Scientist: The target is an FrmR-family DNA-binding transcriptional regulator from Euzebya, possibly just one domain of it.

Target: MNTDRIPTEARADAIKRLRRAAGQLQAVARVLEEGGGDCVAVLRQLAAGKAAAERAGLKLLSAGLVECLTEAREDDLSTEEFEKLFMTLA

Starting design: VPKKILEVLKRLKDLLEKKFEAEEKADKELPKEDDEFVEEFIEIRKERNKEILEDLDEAMEEVESA

How does this 66-residue minibinder sit?

Colleague: Every structure and binding outcome here is a computed prediction, not a measurement. Two binder helices lie against a mostly helical surface. The first lays I5, V8, L9, L12, L15, L16 and K19 along target L65, V66, L69, F86 and M87. The second sets F37, F41, I44 and I52 against target V40, L43, A47 and L58. Salt bridges join binder R11, E40 and R48 to target E83, R44 and E54 respectively, and binder E51 and D55 to target R55.

Scientist: What's the verdict on A59→W, in the binder's second helix?

Colleague: Unfavourable, with weaker predicted binding. Alanine makes no steady contact, while tryptophan hydrogen-bonds to target S62 and packs there and against A63 and V66. But binder I5 loses target V66 and binder F41 loses target R44, so the ring may disturb the fit.

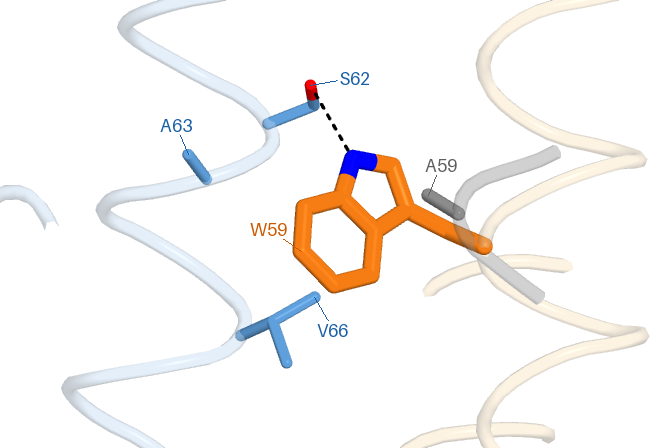
A59→W beside target S62, A63 and V66, with the old side chain gray, the new orange and the target blue. Only one of the repeated predictions is pictured each time, with dashes for its possible hydrogen bonds; the description keeps to bonds found in a majority of the models.

Scientist: Is R11→M, in the first helix, bad news?

Colleague: Neither good nor bad, by prediction. The salt bridge to target E83 becomes a packing contact, which apparently serves as well. We keep arginine.

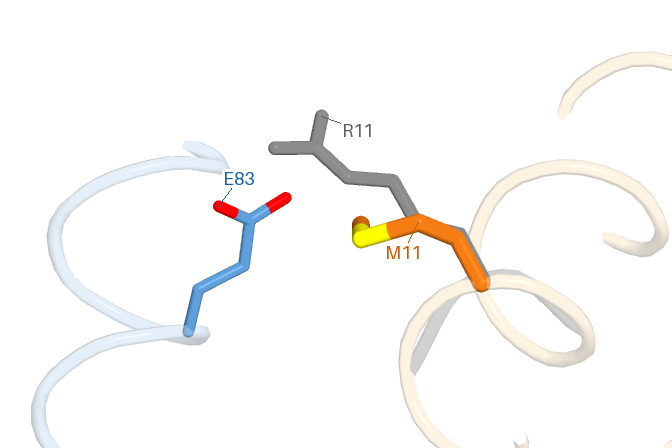
R11→M beside target E83.

Scientist: Is E58→D with V63→E better, worse or the same?

Colleague: About the same in the model, so neither stays. Position 58 has no steady contact either way, and glutamate at 63 only grazes target V66, where valine packed. That contact seems dispensable.

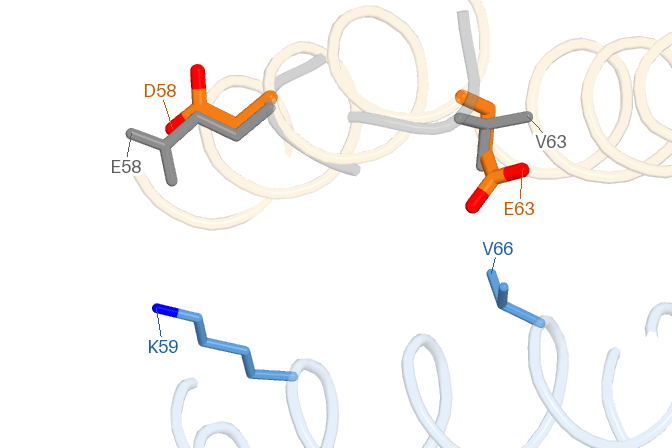
V63→E and E58→D near target K59 and V66.

Scientist: Is L16→V a gain or a loss?

Colleague: A predicted gain, and it becomes the working design. Leucine touches target M87; valine reaches F86 too. Binder I52 and L56 also pick up target F86, and binder K19 hydrogen-bonds to the target's A90 backbone. The smaller side chain may let both helices settle closer.

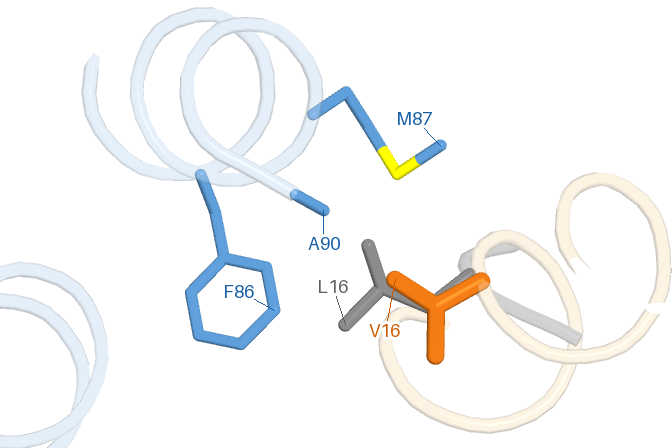
L16→V with target F86, M87 and A90.

Scientist: And the verdict on L12→K?

Colleague: Strongly unfavourable in the prediction. Leucine packs against target E83 and F86, whereas the lysine variant has no reliable bound arrangement. Burying a charge beside that aromatic ring is probably costly.

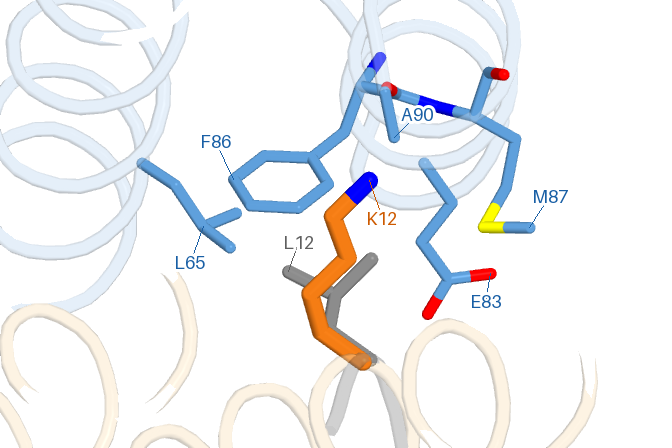
L12→K laid onto the earlier design's pose, with target L65, E83, F86, M87 and A90.

Scientist: Is the opposite charge, L12→E, bad news?

Colleague: Yes, modelled binding weakens. Glutamate keeps both packing partners but brings its negative charge near target E83. Binder L15 shifts from target M87 to E83, and binder V16 loses target F86 and M87. This site seems to dislike either charge.

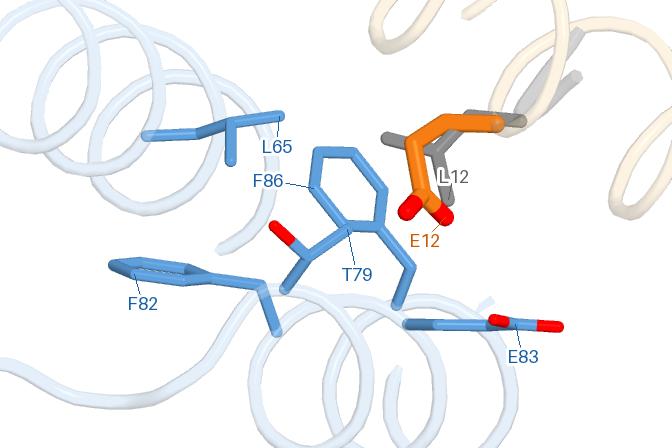
L12→E among target L65, T79, F82, E83 and F86.

Scientist: How does L9→F with R48→F compare with the working design?

Colleague: Far worse, as computed. F9 adds target S62 and L65 to leucine's V66 contact. F48 keeps target A51 and A90 and packs against E54 and R55, but cannot form arginine's salt bridge with E54. The lost bridge or the added bulk could be responsible; this trial can't separate them.

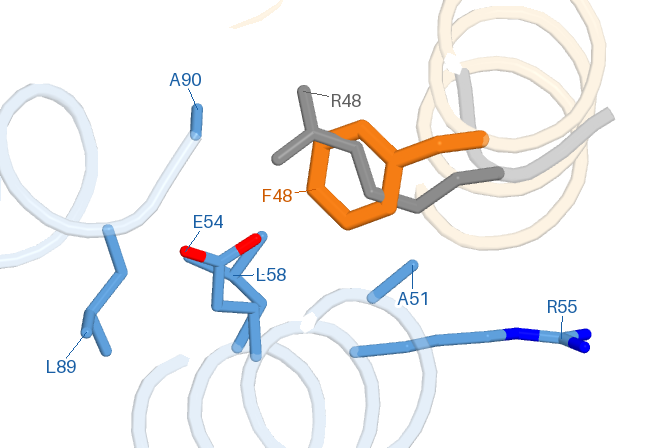
R48→F with target A51, E54, R55, L58, L89 and A90.

Scientist: Gain or loss for R11→I with I44→V?

Colleague: A predicted loss. Position 11 gives up its bridge to target E83 and, unlike with methionine, gets no steady contact in return. Valine at 44 still touches target A47. That makes position 11 the suspect, though neither substitution is isolated.

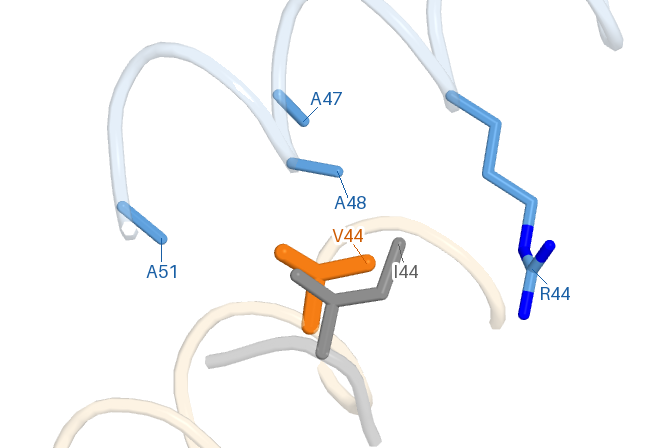
I44→V with target R44, A47, A48 and A51.

Scientist: What's the verdict on L9→K?

Colleague: Unfavourable; binding is expected to weaken. Leucine rests on target V66, while lysine finds no steady partner, presumably because this greasy patch offers its charge nothing.

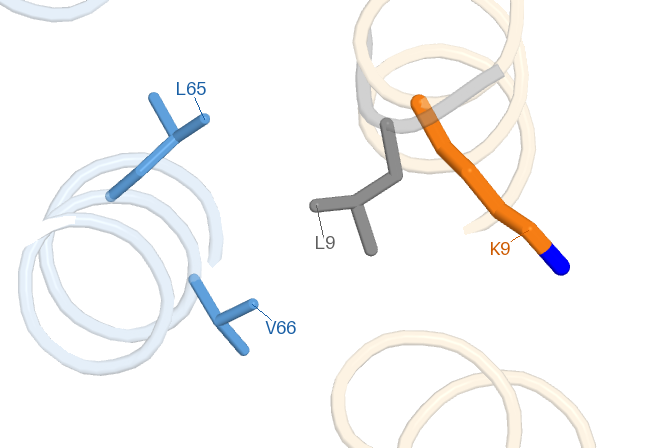
L9→K near target L65 and V66.

Scientist: Is F41→W bad news?

Colleague: Yes, in the model. Phenylalanine spans target L43, R44 and A47; tryptophan holds only A47, and binder F37 slides from target V40 to L43. Despite new contacts nearby, the larger ring seems a poorer fit.

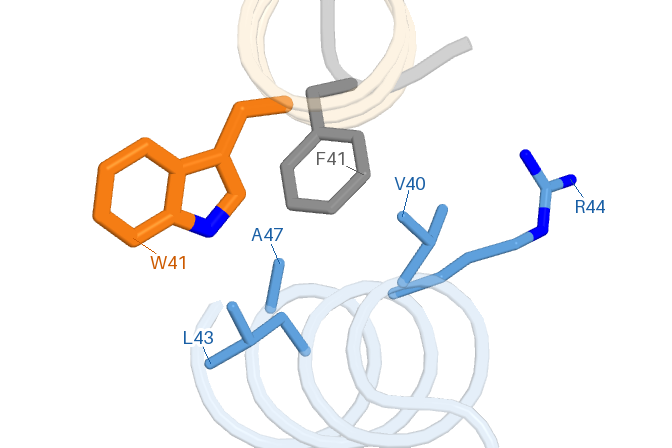
F41→W with target V40, L43, R44 and A47.

Scientist: Better, worse or the same for I44→F with I52→D?

Colleague: Predicted to be far worse. The isoleucines cover target A47 and target L58 and F86, respectively, but the variant can't be placed with confidence. Aspartate against hydrophobic residues is a plausible cause, as is crowding at 44.

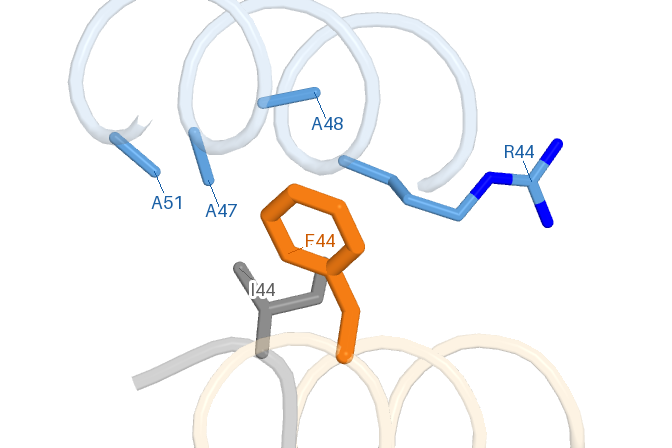
I44→F with target R44, A47, A48 and A51.

Scientist: Is E40→M with I44→V a gain or a loss?

Colleague: Seemingly a wash in predicted binding, so neither is kept. Methionine loses the bridge to target R44 but still packs there and adds L43, while valine retains target A47. Packing may compensate for the charge pair.

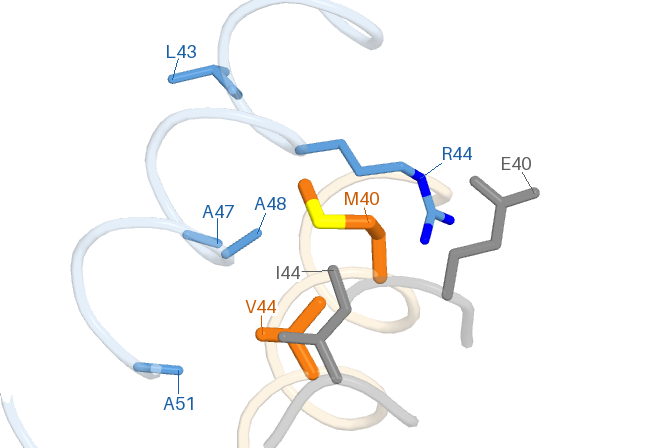
I44→V and E40→M with target L43, R44, A47, A48 and A51.

Scientist: Your verdict on K19→D?

Colleague: Very unfavourable, as modelled. Lysine packs on target M87 and hydrogen-bonds to the backbone of M87 and A90, at the chain's end. Aspartate hardly reaches M87, and binder I52 loses target F86. A short, negative side chain is ill suited to those backbone oxygens.

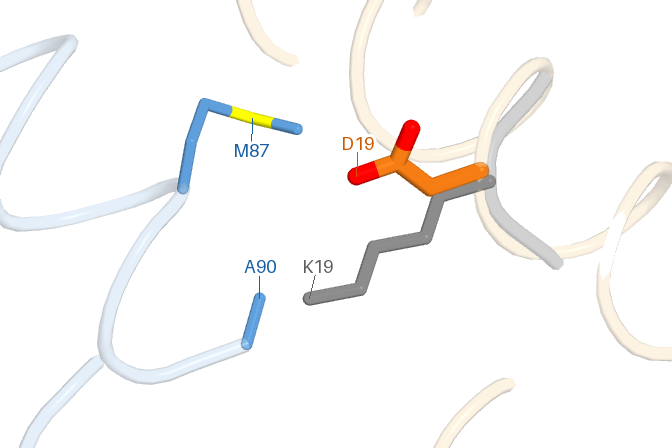
K19→D near target M87 and A90.

Scientist: Is L12→M bad news?

Colleague: No, predicted binding is about unchanged. Methionine keeps target E83 and F86 and adds L65, consistent with a preference for uncharged, hydrophobic residues here. Leucine stays.

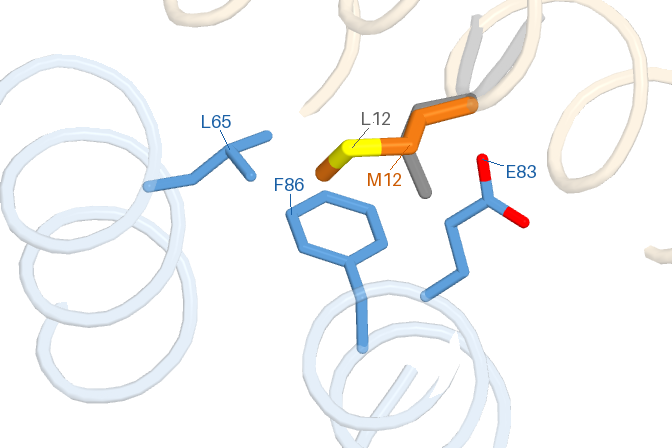
L12→M with target L65, E83 and F86.

Scientist: How does I44→M with E51→L compare?

Colleague: Better, by prediction, and both enter the working design. Methionine extends isoleucine's contact with target A47 to R44 and A48. Leucine drops the bridge to target R55 but still packs against it, plausibly along arginine's hydrocarbon stem. Either substitution could be responsible.

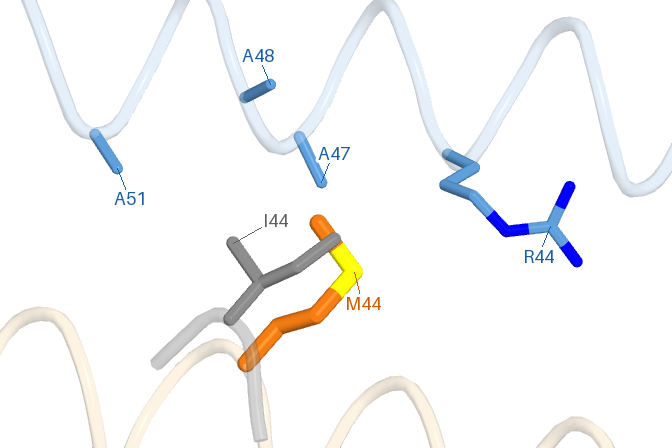
I44→M with target R44, A47, A48 and A51.

Scientist: Gain or loss for L56→F?

Colleague: A computed loss. Both residues touch target F86, but with phenylalanine, binder V8, L15 and V16 lose target T79, M87 and F86 respectively, though V16 gains A90. The ring may nudge the first helix aside.

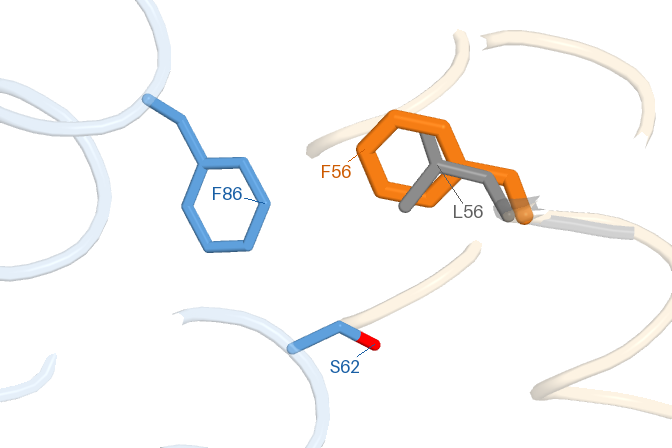
L56→F with target S62 and F86.

Scientist: What's the verdict on L51→I?

Colleague: Favourable: predicted binding improves, and the working design takes it. Both residues pack against target R55, and binder M44 actually loses target A47 and A48, so the contacts don't explain the gain.

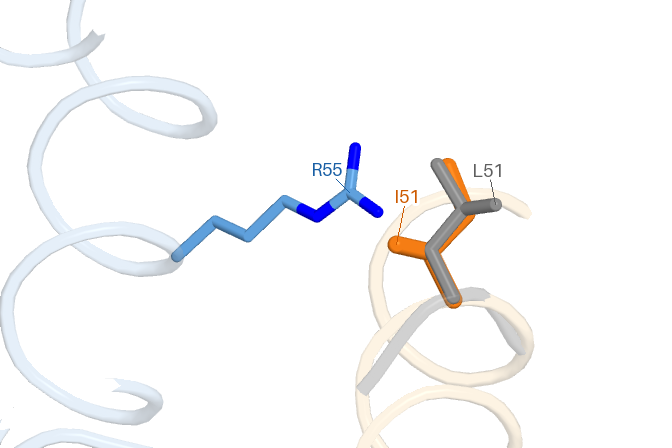
L51→I beside target R55.

Scientist: Is V8→Y with E40→K bad news?

Colleague: Yes, predicted binding is much weaker. Tyrosine keeps valine's contacts with target L69 and T79 but loses L65. Lysine loses the bridge and packing with target R44, which may repel it. Binder I52 also leaves target F86. The blame can't be divided.

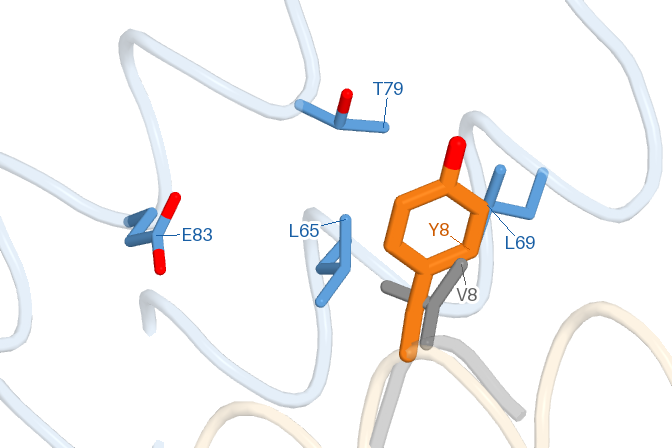
V8→Y with target L65, L69, T79 and E83.

Scientist: Which design is best overall?

Colleague: The one carrying L16→V, I44→M and E51→I, reached through leucine. It is predicted to bind far better than the start, with a confidently modelled interface.

Final design: VPKKILEVLKRLKDLVEKKFEAEEKADKELPKEDDEFVEEFIEMRKERNKIILEDLDEAMEEVESA

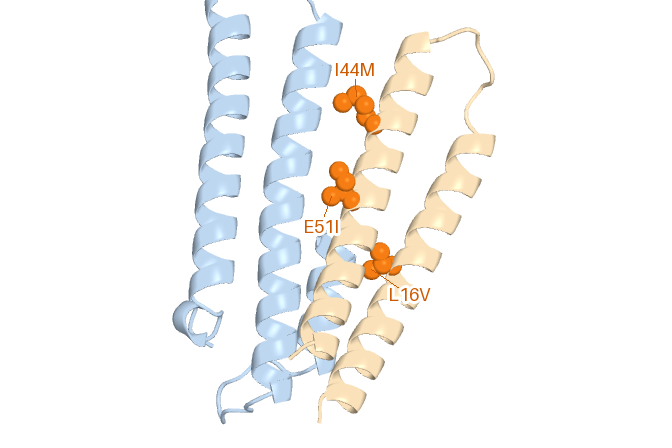
The whole final complex, target pale blue and binder pale orange, with side chains that differ from the start as orange spheres.

Scientist: So what does this target want from a binder?

Colleague: The predictions favour modestly sized hydrophobic side chains around target F86 and M87: binder V16, leucine or methionine at 12, I52 and L56. Binder V8 and L9 cover the patch around target L65 and V66, F41 and M44 meet target R44, and isoleucine at 51 suits target R55.

They favour lysine at binder 19, donating hydrogen bonds to the target's terminal backbone. R48's bridge to target E54 looks worth keeping, though it isn't tested alone, while the bridges from binder 11, 40 and 51 appear replaceable by packing. They disfavour charge at binder 9 and 12, aspartate at 19, and larger aromatic rings at 41, 56 and 59, even when those add contacts.